# Substitutions in a minibinder against a UspA family protein

The target is a nucleotide-binding protein of the UspA family from Halobacteriales.

Target sequence: MHVLLGVGGSDLSYQALDETIERAREAGDEVTVAVFDGHETDAGEDEVQERVRERLDETGFEAEIRRLSGDPGSRLVDVAESEGFDRIVLGSGERSTLGKIQLGSIAEFVLLNAQTPVTLIR

Starting binder sequence: GIYIEIYAFGTRDRIIVVRGPERVKLTANSPKAFEDILNMLLQKYPDEIKSIEFRNVSEEEFENQ

In silico complex, binder last:
Amino acid sequence: MHVLLGVGGSDLSYQALDETIERAREAGDEVTVAVFDGHETDAGEDEVQERVRERLDETGFEAEIRRLSGDPGSRLVDVAESEGFDRIVLGSGERSTLGKIQLGSIAEFVLLNAQTPVTLIR
Amino acid sequence: GIYIEIYAFGTRDRIIVVRGPERVKLTANSPKAFEDILNMLLQKYPDEIKSIEFRNVSEEEFENQ
Repeated sequence: MHVLLGVGGSDLSYQALDETIERAREAGDEVTVAVFDGHETDAGEDEVQERVRERLDETGFEAEIRRLSGDPGSRLVDVAESEGFDRIVLGSGERSTLGKIQLGSIAEFVLLNAQTPVTLIR
Repeated sequence: GIYIEIYAFGTRDRIIVVRGPERVKLTANSPKAFEDILNMLLQKYPDEIKSIEFRNVSEEEFENQ
């Protein structure tokens, strides 16, 4: 598969990165990591990209890293469809203990609007 | 854990399969119904849901799973 993984800087986004790398090794997936500022931490896009690069180096996994400009949710959906990705993967944002919606705005947008298969990791 | 699988058939209709101690199938006939069901599941199982997967499939593909 060709997987588009979104990483916005939350702890769950780095967990999603780790799980996606592990699956990609077992299944022979190609991974593209789309980095954006999820506004969930003080870390900006540069720091998120640096953390992703360090994690890929530590695991020895080769993946393309891209920066997304504009609205991350719509950009993920558009890139996945226009470039023929088989799946979008995201961590599901920050956890809320008891709320009606715990996905985060980017993950919710992608789930509601993508025609490409989506996996949200919690 | 609980795993949620969501299937769409090129329409606004979605089937939500909840996999846990039992397998439960729910049908959403509109985007609002889907949001309401998803919110209800997230509220009911805030710490137990491990993943949510969405796929756009044909009815034949869904029935052959």

Every structure and binding effect described here is predicted by computation, not measured.

## The binder's helix and pairing strand

The first design changes the binder from L to F at position 42, I to T at position 52 and N to I at position 56. It comes out far behind in the prediction. In the starting binder, helix residue L42 rests against target L103, and strand residue I52 against target L111 and L120. The variant cannot be placed reliably, so disruption of these hydrophobic contacts is only an inference. The start remains the parent sequence, the best so far and the basis for the next design.

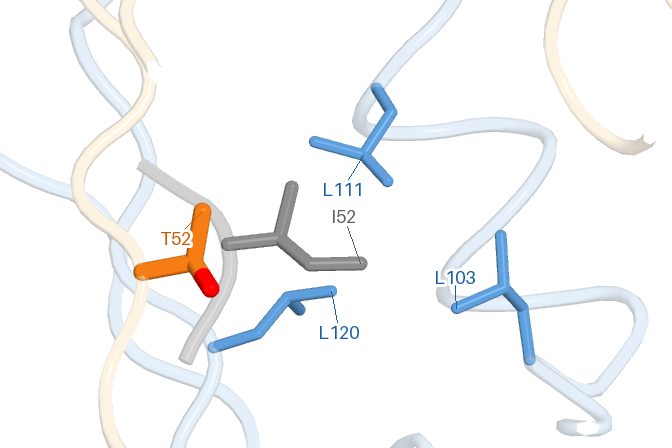
I to T at binder position 52, with the old side chain gray, the new one orange, and target L103, L111 and L120 blue. Only one of the repeated predictions is pictured each time, with dashes for its possible hydrogen bonds; a bond that most other predictions lack is treated as absent in the text.

With L to W at position 38 and F to I at position 54, the design is inferior by the score. The parent's L38 only grazes target L103 and L111, while its F54 lies against target L111, Q115 and V118. A bulky indole or a β-branched isoleucine may fit poorly, but the model offers no dependable arrangement to check.

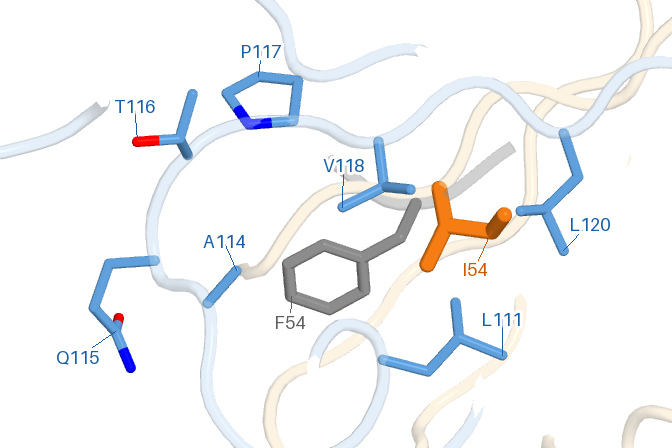
F to I at binder position 54, near target L111, Q115 and V118.

Next come L to S at position 42, P to D at position 46 and N to D at position 56, and the modelled interface deteriorates sharply. Serine is a small, polar replacement for the leucine that meets target L103, and the aspartates add negative charge toward an already acidic target. Either could matter, though the binder's placement is again uncertain.

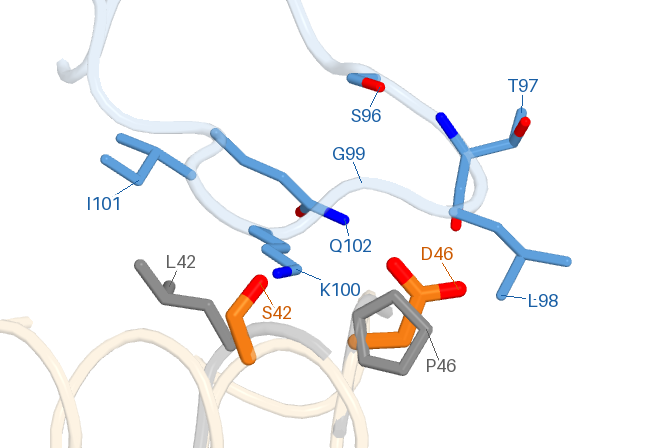
L to S at position 42 and P to D at position 46, overlaid on the parent's pose beside target S96 through Q102.

Changing S to E at position 51, E to T at position 53 and F to L at position 54 puts the design far ahead in the prediction. Where S51 hardly reaches the target, E51 forms a salt bridge with target R23 and leans on target T119. Binder T53, a residue well suited to β-strands, keeps the contact with T119. L54 retains target L111 and the backbone hydrogen bond to target V118, although it touches less than the phenylalanine does. The salt bridge is a plausible source of the gain, but no substitution is isolated. All three enter the parent sequence.

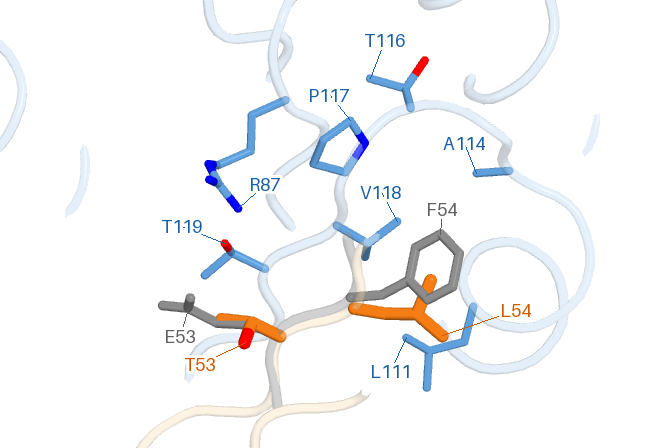
F to L at position 54 and E to T at position 53, with target L111, V118 and T119.

The design with L to D at position 42 and Q to E at position 43 is far inferior by the score. Binder D42 gains a salt bridge to target R95 and still touches target I101, but loses target L103. E43 gives up the glutamine's hydrogen bond to the target I101 backbone. A new charge pair apparently cannot make up for the lost packing and hydrogen bonding.

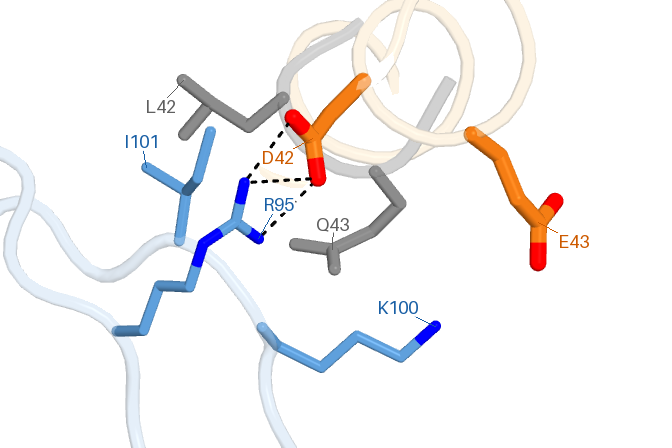
L to D at position 42 and Q to E at position 43, with the old binder overlaid on the new pose near target R95, K100 and I101.

Substituting L to K at position 42 and N to M at position 56 leaves the design far behind in the prediction. K42 touches target L103 and pairs with target E108, but no longer meets target I101. M56 lies against target Q115 and T116, without the asparagine's hydrogen bonds to the target backbone at A114 and Q115. Again, a salt bridge from position 42 fails to rescue the design.

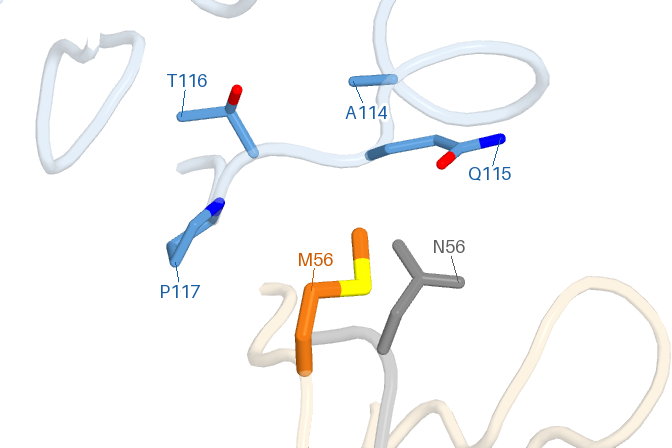
N to M at binder position 56, beside target A114 through P117.

After Q to I at position 43 and I to L at position 52, the modelled interface deteriorates greatly. The I43 side chain cannot hydrogen-bond to the target I101 backbone and finds no lasting partner. L52 preserves the strand pairing with target L120 but loses target R122. Binder F34 and L42 also lose contacts, which suggests a less well seated helix.

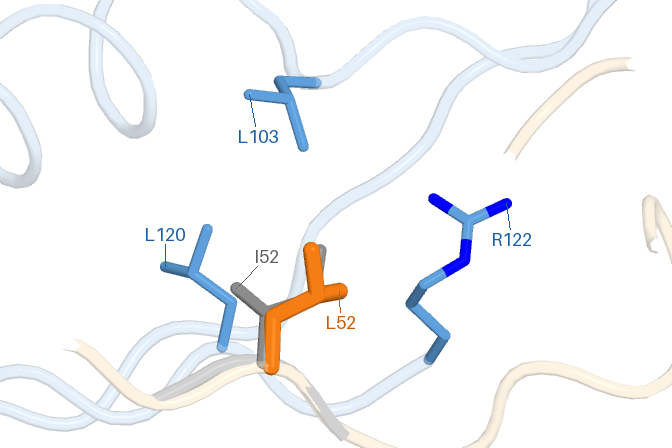
I to L at binder position 52, among target L103, L120 and R122.

## Along the strand and its neighbouring loop

Pairing E to M at position 51 with R to F at position 55 gives a design that is far inferior by the score. M51 still touches target R23 and T119, but has no charge for a salt bridge. F55 sits against target P117 just as the arginine does. The lost charge pair is therefore the likelier cause.

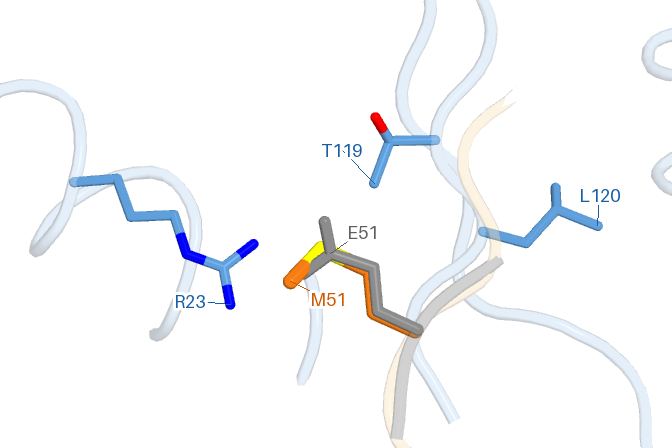
E to M at binder position 51, with target R23, T119 and L120.

The design carrying D to Y at position 13 and N to R at position 56 comes out ahead in the prediction. N56 hydrogen-bonds to the target backbone at A114 and Q115. The longer R56 reaches the backbone of target L111, L112 and A114 while lying along Q115, and its guanidinium group plausibly suits the carbonyls exposed at the end of that target helix. Y13 only brushes target L112, though removing an acidic residue may also help. Both substitutions join the parent sequence.

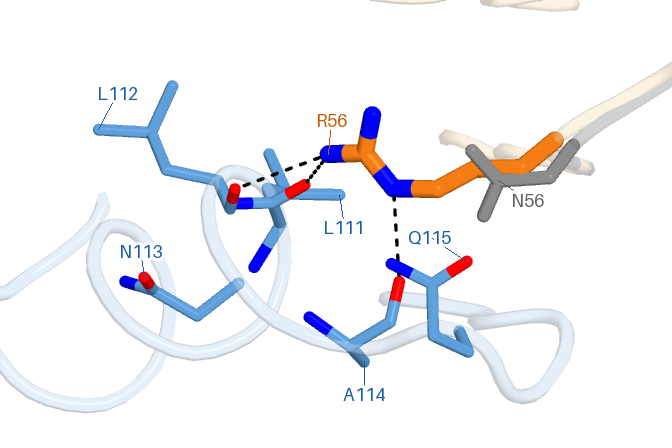
N to R at binder position 56, beside target L111 through Q115.

With P to Q at position 46 and I to T at position 52, the prediction is about level, and the parent sequence stays. Q46 takes over the proline's contact with target I101. T52, β-branched like isoleucine, keeps both the packing and the backbone pairing with target L120. Its tolerance here suggests that threonine need not explain the first design's result, although the backgrounds differ.

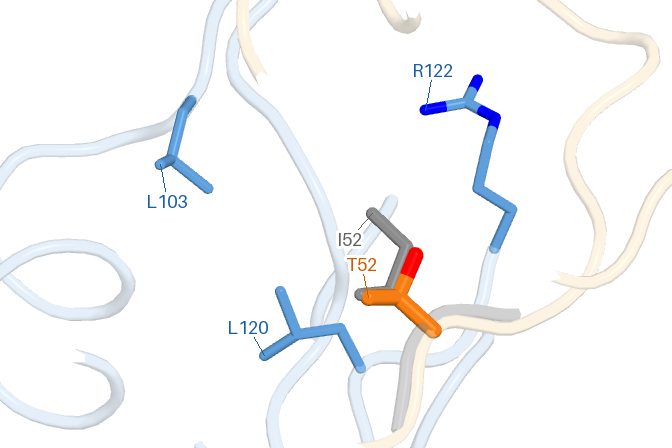
I to T at binder position 52, with target L103, L120 and R122.

Introducing P to V at position 31 and I to W at position 52 makes the modelled interface deteriorate severely. V31 gains contact with target L112, and W52 reaches target L111 as well as L120. However, binder L42 leaves target L103 and binder Q43 loses its hydrogen bond to target I101. The large indole may gain its contact by displacing the helix.

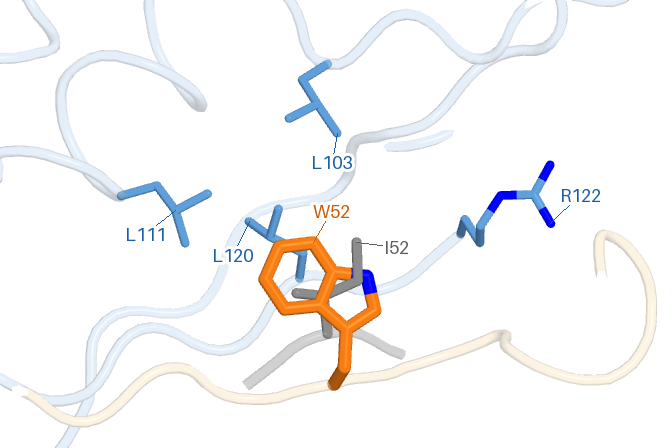
I to W at binder position 52, among target L103, L111, L120 and R122.

The next design combines P to V at position 31, E to P at position 51 and L to Y at position 54, and falls far behind in the prediction. V31 again meets target L112, and Y54 adds a hydrogen bond to the target L111 backbone, while binder R56 loses its own bond there. P51 forfeits the salt bridge to target R23, and proline generally fits poorly in a strand. These costs seem to outweigh the additions.

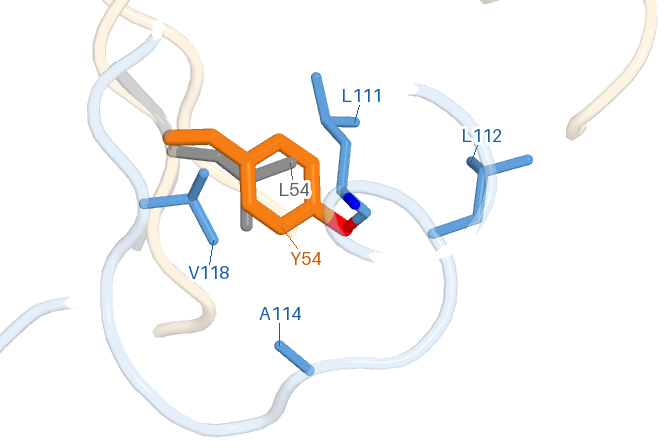
L to Y at binder position 54, near target L111, L112, A114 and V118.

## The helix face and the end of the strand

With E to I at position 35 and P to R at position 46, the design is superior by the score. The parent's E35 holds a negative charge close to target E108. I35 keeps the contacts with target E108 and L112 without that repulsion, a reasonable explanation for the gain. R46 touches target I101 as the proline does, and its share cannot be separated. Binder N39 also gains a hydrogen bond to the target L103 backbone. Both substitutions are carried forward.

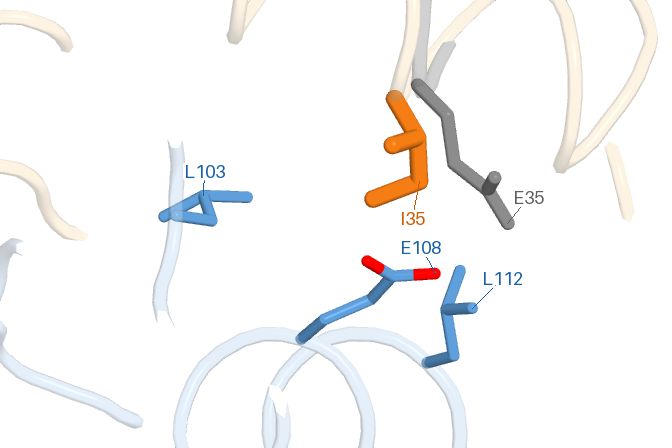
E to I at binder position 35, with target L103, E108 and L112.

Changing Q to D at position 43 and R to P at position 56 leaves the modelled interface about as good as before. D43 retains a hydrogen bond to the target I101 backbone and touches target K100. P56 exchanges the arginine's hydrogen bonds for packing against target Q115, T116 and P117, which may compensate. Neither substitution is kept.

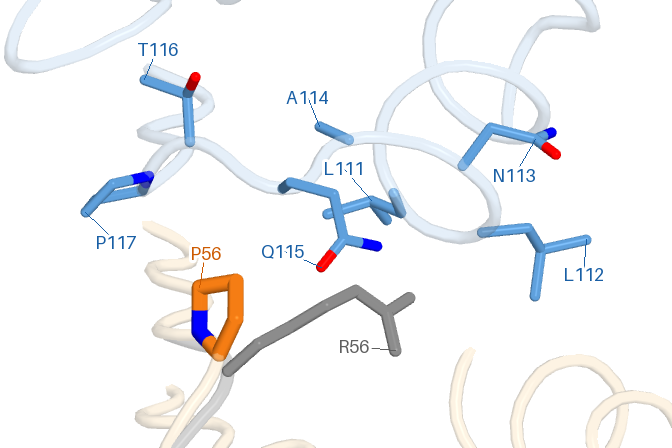
R to P at binder position 56, alongside target L111 through P117.

The design with L to Q at position 54 and R to P at position 56 roughly ties in the prediction, so the parent sequence stands. Q54 keeps the pairing with target V118 and the contact with target L111, and adds a hydrogen bond to the latter's backbone. P56 rests against target Q115 and P117. A polar residue seems acceptable at position 54 when it is close to leucine in size and finds a partner.

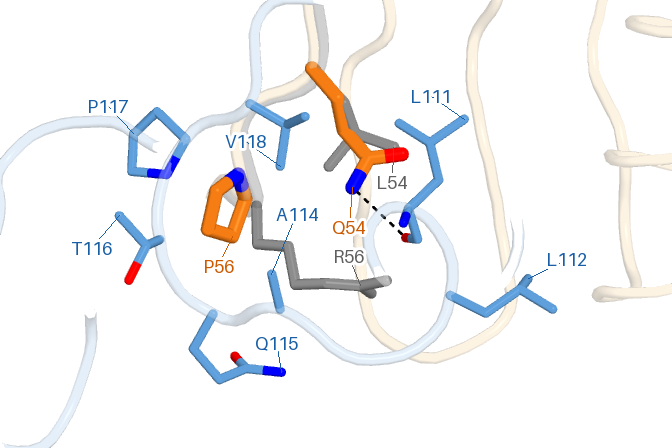
R to P at position 56 and L to Q at position 54, with target L111, Q115, P117 and V118.

Substituting N to Y at position 39 and K to R at position 50 yields a design about equal by the score. Y39 trades a hydrogen bond to the target L103 backbone for one to target E108, and lies against target Q102 and L103. Position 50 bonds to target R122 backbone to backbone, which either side chain permits. The parent sequence is unchanged.

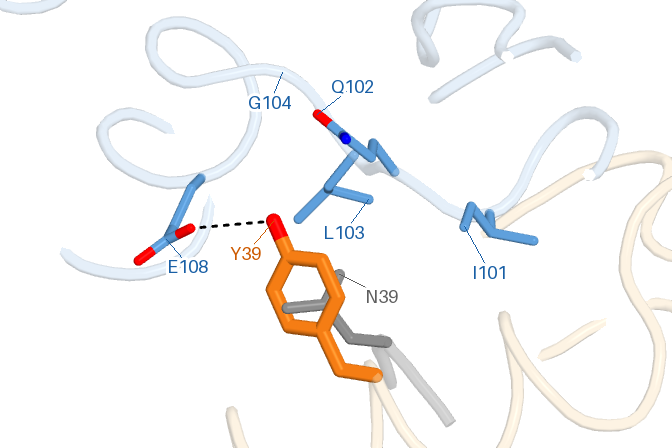
N to Y at binder position 39, near target Q102, L103 and E108.

With P to L at position 31, N to L at position 39 and R to M at position 56, the design comes out far behind in the prediction. L31, like the proline, only skims target L112. L39 loses the asparagine's hold on target Q102 and L103, and M56 keeps target Q115 but none of the arginine's hydrogen bonds. Binder F34 and I35 lose packing too, so the polar contacts may help position the hydrophobic ones.

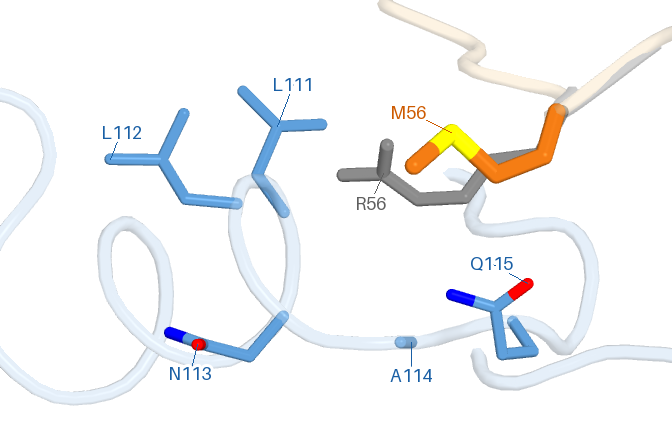
R to M at binder position 56, beside target L111 through Q115.

## The interface as a whole

The best design overall differs from the start by carrying Y13, I35, R46, E51, T53, L54 and R56, and is far ahead of it in the prediction, with a confidently modelled interface.

Final binder sequence: GIYIEIYAFGTRYRIIVVRGPERVKLTANSPKAFIDILNMLLQKYRDEIKEITLRRVSEEEFENQ

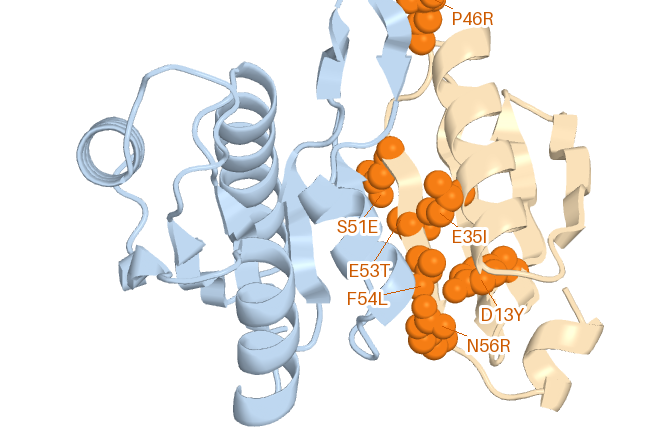
The final complex, with the target pale blue, the binder pale orange and the side chains that differ from the start as orange spheres.

The predictions favor a binder whose backbone at positions 50, 52 and 54 pairs with target R122, L120 and V118, beside a helix covering target L103, L111 and L112. Because substitutions always come in groups, individual preferences remain inferences.

On the binder's strand, they favor glutamate at 51 opposite target R23, threonine at 53, a β-branched residue at 52, and leucine or glutamine at 54. Position 56 can take arginine, which bonds to the target backbone, or proline, which nestles against the target loop. On the binder's helix, they favor hydrophobic side chains at 34, 35 and 38, leucine at 42, and hydrogen-bonding residues at 39 and 43. Positions 46 and 50 tolerate some variety.

The predictions argue against replacing binder L42, removing the charge at 51, placing an acid at 35, or putting tryptophan at 52 or methionine at 56. An added contact or salt bridge is no assurance of better predicted binding, especially when the binder's helix loses its existing contacts in exchange.